Side-chain preferences of a minibinder against a DUF3055 protein

The target is a DUF3055 domain-containing protein from Halobacillus. Its site has two parts: an exposed strand edge rich in charged residues, and a neighbouring, largely hydrophobic sheet face bordered by loops.

Target sequence: MSDIKVIKDQEEKAPTRFINFSTSGRRFEFAFLKADYFKGDTLVIDLLGNHNFLLNHETLHKKGHLEHVFHINEMQADQLRDCLDEFLY

Starting binder, 89 residues: GVVIRDGYRINVDVEFDPEENRIDRIVAIGRLGDETVTIYAIPRNGEFAIRDRFIGLEDEEEESRVLLLIFQEIFLKSKELSLRSHVFN

This is the structural model for those sequences.
Amino acid sequence: MSDIKVIKDQEEKAPTRFINFSTSGRRFEFAFLKADYFKGDTLVIDLLGNHNFLLNHETLHKKGHLEHVFHINEMQADQLRDCLDEFLY
Amino acid sequence: GVVIRDGYRINVDVEFDPEENRIDRIVAIGRLGDETVTIYAIPRNGEFAIRDRFIGLEDEEEESRVLLLIFQEIFLKSKELSLRSHVFN
Repeated sequence: MSDIKVIKDQEEKAPTRFINFSTSGRRFEFAFLKADYFKGDTLVIDLLGNHNFLLNHETLHKKGHLEHVFHINEMQADQLRDCLDEFLY
Repeated sequence: GVVIRDGYRINVDVEFDPEENRIDRIVAIGRLGDETVTIYAIPRNGEFAIRDRFIGLEDEEEESRVLLLIFQEIFLKSKELSLRSHVFN
């Protein structure tokens, strides 16, 4: 091996879980990962929508955020917020 | 298999034990030019034991972006196996 520079090499144990639920006639499947390099945020993977985002309990309730990400109205987003708030690390 | 996301070549290898119906280890590699991120993840009840290694990455925003993409592929692959087996309790 020639001149390979390692920038970072770290270990952690990161809580993770899968959740499934339905709200407003739409099914959601998420994977959650709480890892230190996302700092205080949880990585949320939308398994049915094939996209991801970082959330914490404060940003989960940021107006317009879930509406934009999931293309849903405010009523639907509020229902989604309530469900995610229950399971978010 | 290799997946291309935002220019990154992402490869996720899952060491799966069909006898025990269990993921033993996940090795994921994301590459862009000389930049490499390698994730070793061992599933444990409700968590991943993660070792990660960054080579050539110095930008925190890029680091976060590639990690999100890699974990998205990890969770998609894990869900695919979960549909064929119950790899997470």

The binder's fifth strand and the loop before it pair with the target's backbone from Ile7 to Thr16, while its helix lies across the sheet face. All structures and changes in binding described here are predicted, not measured. Each design mutates the baseline, meaning the best binder up to that point.

1. Carrying tryptophan in place of Gln72 and methionine in place of Phe88, the binder is predicted to bind far worse than the baseline. In the helix, Gln72 rests against target Ile45 and His51 and hydrogen-bonds to Asn52 and the Asn50 backbone, whereas Phe88 makes no consistent contact. A bulky indole may not fit at 72, but the variant cannot be placed reliably and the mutations are not separated.

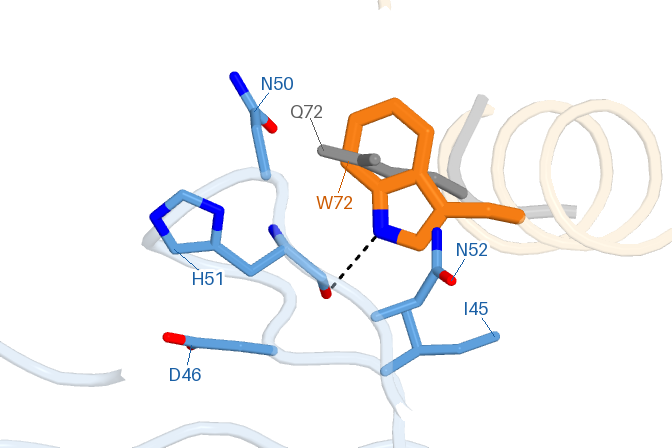
Tryptophan in place of Gln72 near target Ile45, Asn50, His51 and Asn52, with the old side chain gray, the new one orange and target residues blue. Each close-up shows one of several predicted models, with close polar atoms joined by dashes; a bond that most other predictions lack is treated as absent in the text.

2. The binder bearing asparagine in place of Ile50 is expected to engage the target far less tightly than the baseline does. Ile50 pairs with target Glu12 through the backbone, which asparagine could also do. The variant has no dependable pose to inspect, but asparagine's polarity and low strand propensity may unsettle the pairing strand.

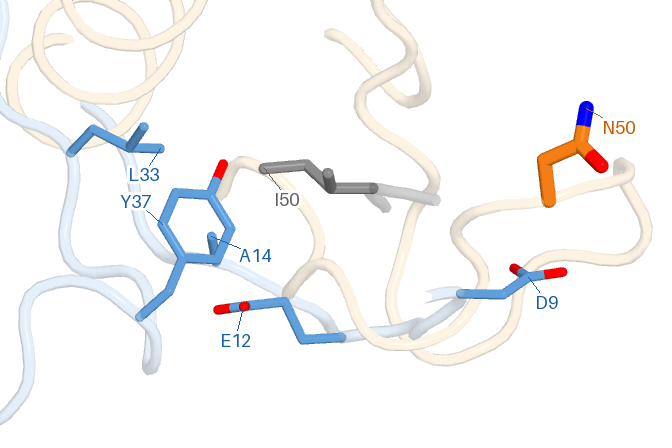
Asparagine in place of Ile50, laid onto the earlier design's pose, near target Glu12, Ala14, Leu33 and Tyr37.

3. The design with lysine in place of Ala49 and methionine in place of Lys79 shows a large loss in computed affinity. Ala49 only grazes target Glu12 and Lys13, while Lys79, in the helix, forms a salt bridge with target Glu29 and leans on Leu47. Methionine cannot keep that bridge, but the binding geometry is uncertain and either mutation could be responsible.

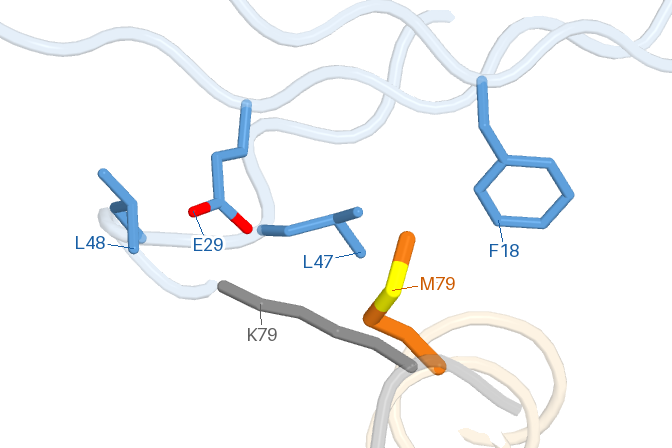
Methionine in place of Lys79, with target Phe18, Glu29, Leu47 and Leu48.

4. The outcome of isoleucine in place of Asp52 and asparagine in place of Gly56 is a predicted gain in binding. Position 52 keeps its backbone pairing with target Gln10, though its contact with Tyr37 is absent in this model. In the following loop, Asn56 makes a backbone hydrogen bond with target Lys5, which glycine hardly reached. Binder Glu63 gains a hydrogen bond to target Tyr37, and binder Glu60 loses its salt bridge to target Lys39. A better strand former and longer pairing could each help, and both mutations are carried forward.

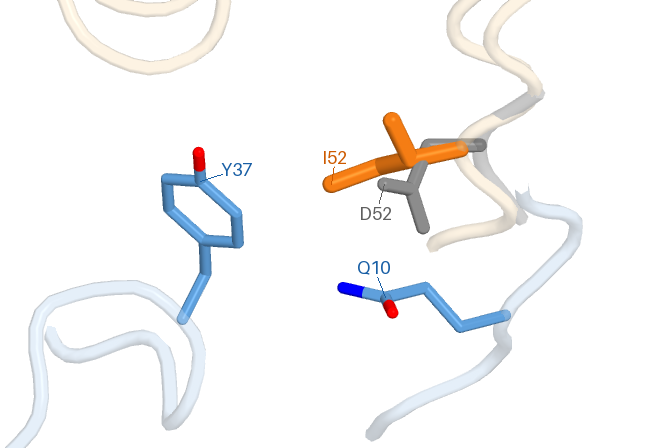
Isoleucine in place of Asp52, with target Gln10 and Tyr37.

5. With valine in place of Phe54, the modelled binder holds the target far more strongly than the baseline. Both residues pair with the backbone of target Ile7 and Lys8 and lie against Lys8, but valine also nestles against Ile7. In the helix, Ser64 and Phe71 gain contacts with target Tyr37 and Phe38 respectively, although binder Arg51 loses its salt bridge to target Glu11. A compact, beta-branched residue probably suits this stretch of strand, and Val54 joins the baseline.

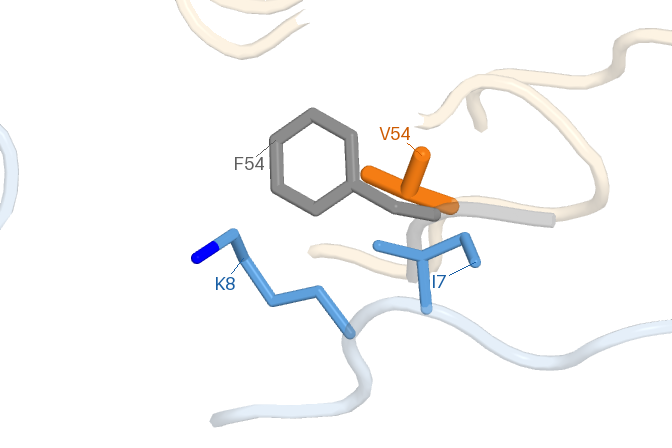
Valine in place of Phe54, with target Ile7 and Lys8.

6. For the design with isoleucine in place of Arg53, the predicted strength of binding persists. Arginine lies against target Asp9, whereas isoleucine only brushes Lys8 and Asp9. This strand side chain seems to contribute little, and the baseline keeps Arg53.

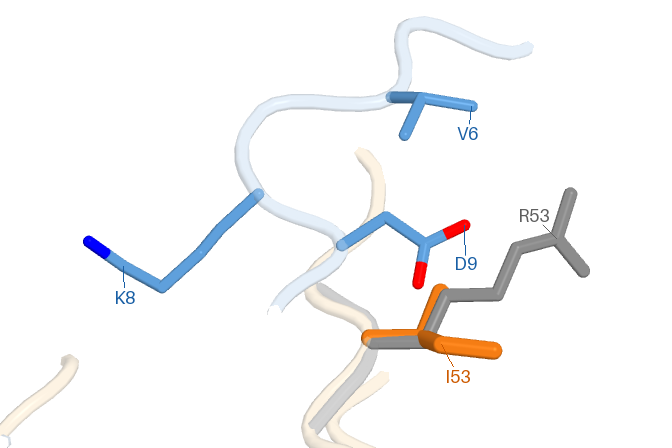
Isoleucine in place of Arg53, with target Val6, Lys8 and Asp9.

7. Carrying tryptophan in place of Phe75, the binder is predicted to bind far worse than the baseline. Phe75 reaches from the helix to target Thr16, Phe18, Ala31 and Leu33. Tryptophan keeps only Ala31 of these and meets Ile45 and Leu47 instead. Binder Leu76 loses target Leu47, and the salt bridge to target Glu29 passes from binder Lys79 to Arg84. The larger ring apparently fits this hydrophobic patch poorly and disturbs its neighbours.

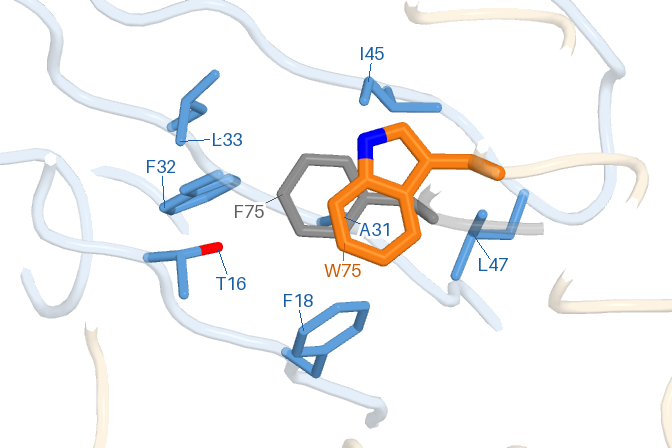
Tryptophan in place of Phe75, with target Thr16, Phe18, Ala31, Leu33, Ile45 and Leu47.

8. The binder bearing arginine in place of Leu68 is expected to engage the target far more tightly than the baseline does. Leucine at this helix position touches target Phe38 and Leu43. Arginine keeps both, reaches Leu54 and hydrogen-bonds to Asn52, while binder Gln72 regains a bond to the target's Asn50 backbone. Its aliphatic stem plausibly covers the hydrophobic surface and leaves the charged tip at the polar rim. Arg68 is carried forward.

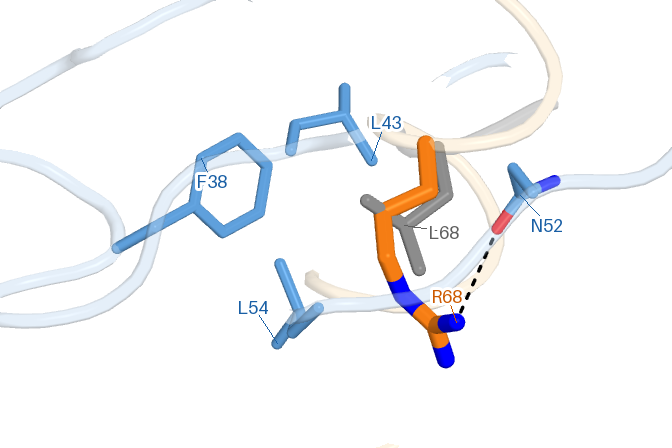
Arginine in place of Leu68, with target Phe38, Leu43, Asn52 and Leu54.

9. The design with methionine in place of Arg53 shows essentially no change in computed affinity. Methionine lies against target Asp9 as arginine does, suggesting that a positive charge is dispensable here despite the acidic neighbour. The mutation is not kept.

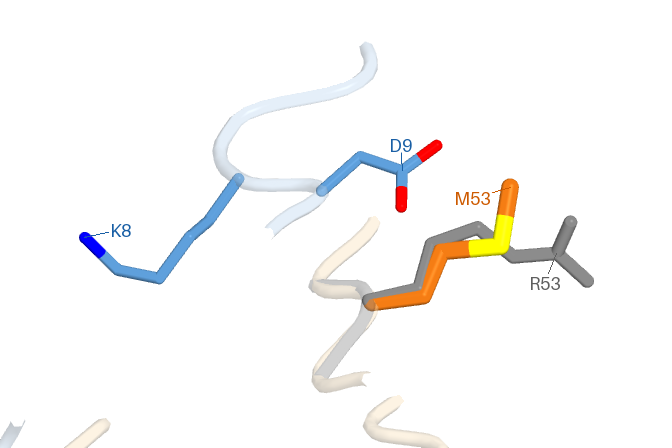
Methionine in place of Arg53, with target Lys8 and Asp9.

10. The outcome of histidine in place of Leu69 is no real change in predicted binding. Either side chain only skims target Asn52, so this helix position seems too peripheral for the added polarity to matter. Leu69 stays.

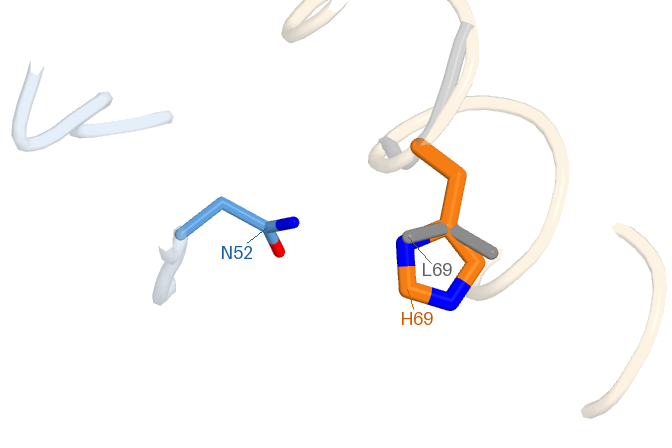
Histidine in place of Leu69, with target Asn52.

11. With arginine in place of Phe48, the modelled binder holds the target less strongly than the baseline. Backbone pairing with target Ala14 survives, but the ring's contact with target Thr16 goes, as does the backbone bond from binder Gly46 to that threonine. The phenyl ring probably helps hold down this end of the strand.

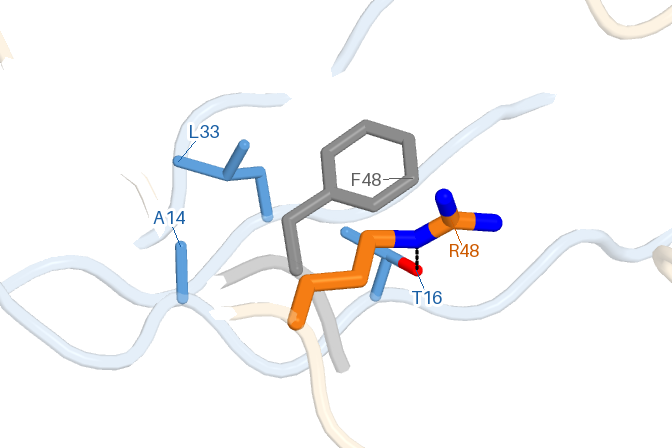
Arginine in place of Phe48, with target Ala14, Thr16 and Leu33.

12. For the design with aspartate in place of Glu58, the predicted strength of binding holds steady. The shorter acid still touches target Ile7 but gives up the salt bridge to Lys5. That ion pair, made from a loop, appears to be worth little, and the baseline is unchanged.

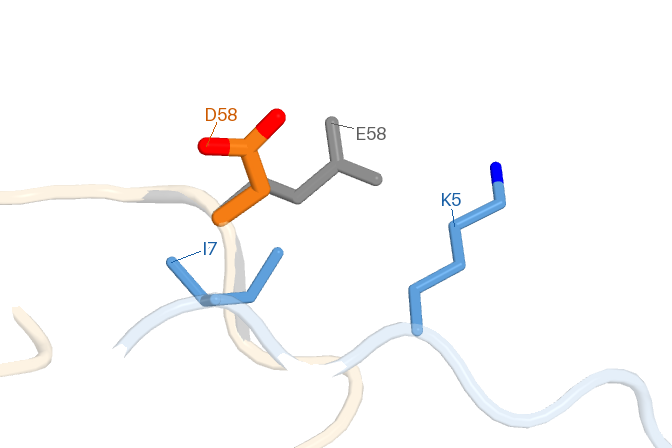
Aspartate in place of Glu58, with target Lys5 and Ile7.

13. Carrying tyrosine in place of Val54, the binder is predicted to bind worse than the baseline. Tyrosine keeps target Lys8 and adds contact and a hydrogen bond with Gln10, but loses both the backbone bond and the side-chain contact with Ile7. As with phenylalanine, an aromatic ring seems less able than valine to sit closely against that isoleucine.

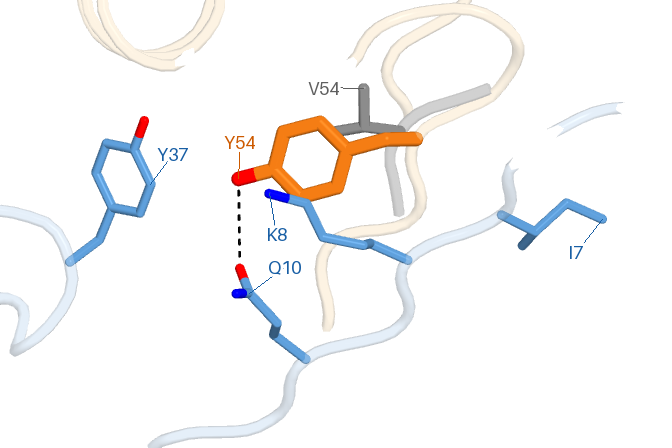
Tyrosine in place of Val54, with target Ile7, Lys8, Gln10 and Tyr37.

14. The binder bearing methionine in place of Asn56 and threonine in place of Gln72 is expected to engage the target about as tightly as the baseline does. Met56 preserves backbone pairing with target Lys5 and trades asparagine's side-chain hydrogen bond for contact with Ile4 and Lys5. Thr72 retains target Ile45 and a hydrogen bond to Asn52, but loses His51 and the bonds to the target's backbone. The mutations may each be neutral or may offset each other, and neither is kept.

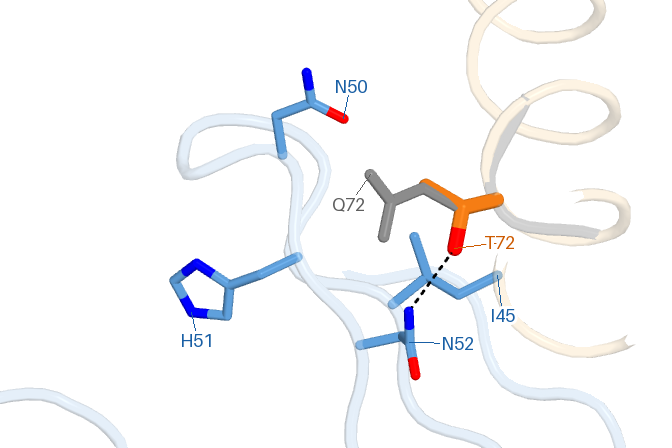
Threonine in place of Gln72, with target Ile45, Asn50, His51 and Asn52.

15. The design with glutamate in place of Ile55 shows no appreciable change in computed affinity. Glutamate rests against target Ile4 as isoleucine does, and binder Arg53 picks up a salt bridge to target Asp9. This end of the strand is presumably exposed enough to accept a charge. Ile55 remains.

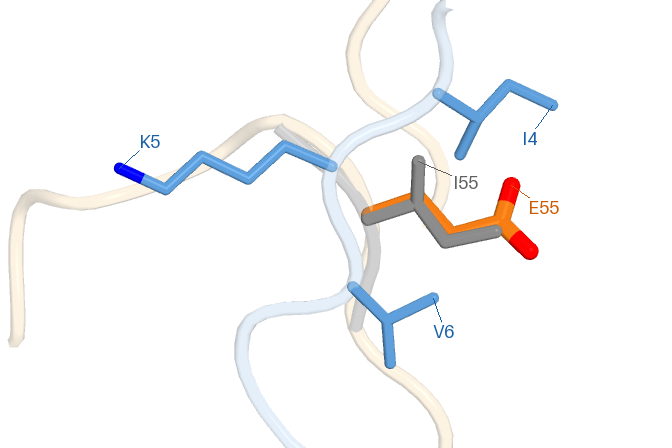
Glutamate in place of Ile55, with target Ile4, Lys5 and Val6.

16. The outcome of glycine in place of Val54 is a predicted loss of binding. Of valine's contacts with target Ile7 and Lys8, only the backbone bond to Lys8 remains. Further along, binder Ile55 lets go of target Ile4, and binder Asn56 loses its bonds to target Lys5. The pairing appears to fray when this position is flexible and has no side chain.

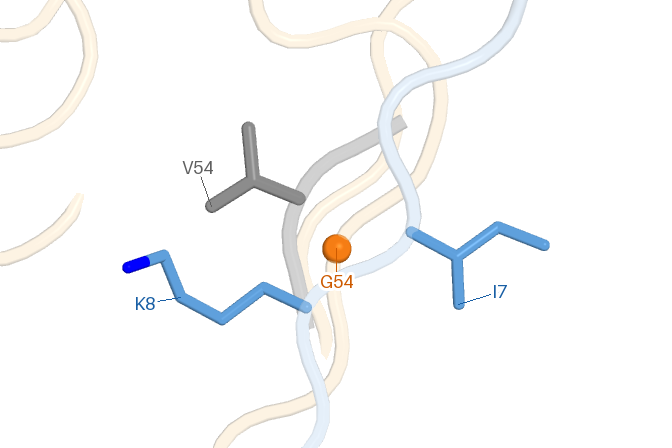
Glycine in place of Val54, with target Ile7 and Lys8.

17. With aspartate in place of Leu69, the modelled binder holds the target about as strongly as the baseline. Aspartate hydrogen-bonds to target Asn52, which leucine scarcely reaches, but an exposed bond may do little more than replace one to water. The mutation is not adopted.

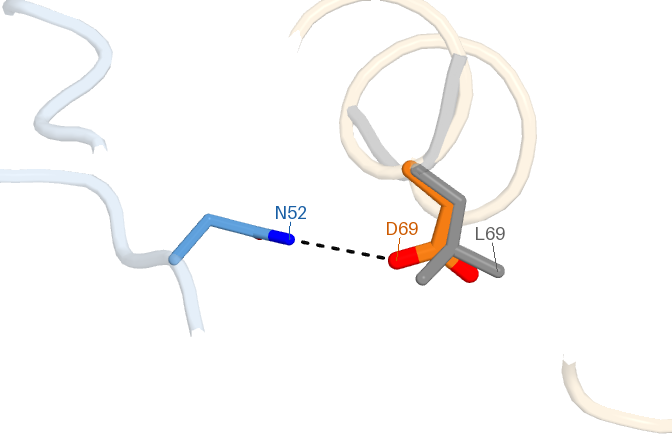
Aspartate in place of Leu69, with target Asn52.

18. For the design with tyrosine in place of Phe71 and arginine in place of Lys79, the predicted strength of binding persists. The ring at 71 still sits against target Leu33, Phe38 and Leu43, and Arg79 maintains the salt bridge to target Glu29 and the contact with Leu47. Both helix mutations seem to conserve the relevant chemistry, and the baseline stands.

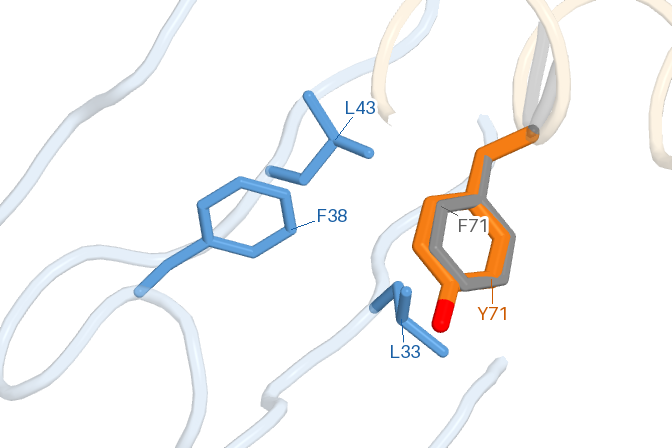
Tyrosine in place of Phe71, with target Leu33, Phe38 and Leu43.

19. Carrying lysine in place of Arg68, the binder is predicted to bind like the baseline. Lysine covers target Phe38, Leu43 and Leu54 without arginine's hydrogen bond to Asn52. The advantage over leucine therefore probably comes from length and positive charge more than from that bond. Arg68 is retained.

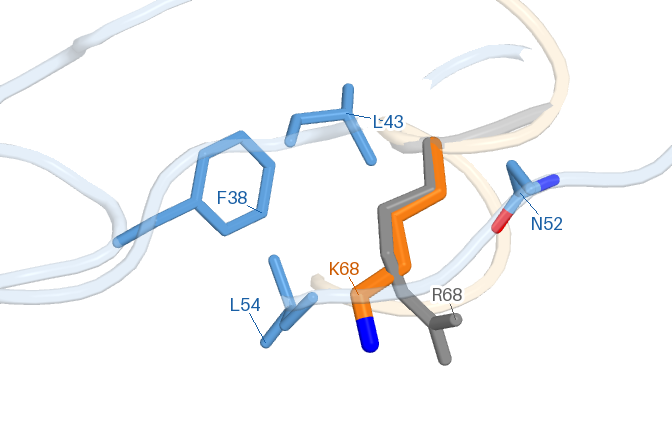
Lysine in place of Arg68, with target Phe38, Leu43, Asn52 and Leu54.

The best of the series is design 8, which differs from the start by Ile52, Val54, Asn56 and Arg68. It is predicted to bind far better than the starting binder, and its interface is modelled with confidence.

Final sequence: GVVIRDGYRINVDVEFDPEENRIDRIVAIGRLGDETVTIYAIPRNGEFAIRIRVINLEDEEEESRVLRLIFQEIFLKSKELSLRSHVFN

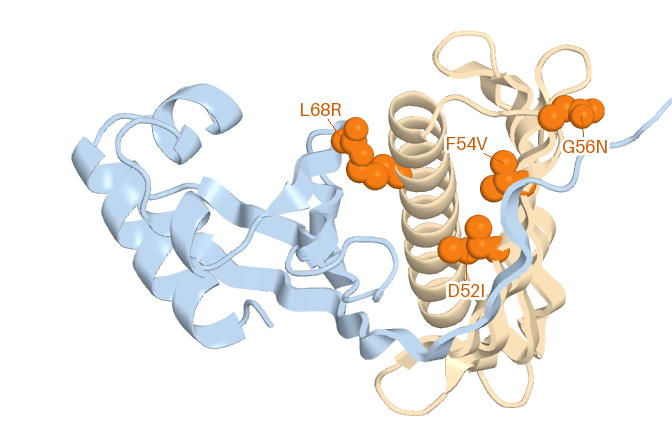
The whole final complex, with the target pale blue, the binder pale orange and the side chains that differ from the start as orange spheres.

Along the target's exposed edge, the predictions favor backbone pairing that runs from Lys5 to Thr16, supported by hydrophobic, strand-forming binder residues: Phe48, Ile50 and Val54. Position 54 does best with compact, branched valine, and worse with an aromatic ring or glycine. Ile52 and Asn56 are favored as a pair, their separate shares unknown. Arginine at 48 and especially asparagine at 50 are to be avoided.

On the binder's helix, the predictions favor a long, basic side chain at 68 across target Phe38, Leu43 and Leu54, and phenylalanine over tryptophan at 75. The best-ranked designs also keep an aromatic ring at 71, a modestly sized hydrogen-bonding residue at 72 beside target Asn52, and a positive charge at 79 facing target Glu29. Tryptophan at 72 and methionine at 79 are suspect, although each appears only alongside another mutation. Binder positions 53, 55, 58 and 69 tolerate the substitutions tried, and gaining or losing a polar contact there makes little difference to predicted binding.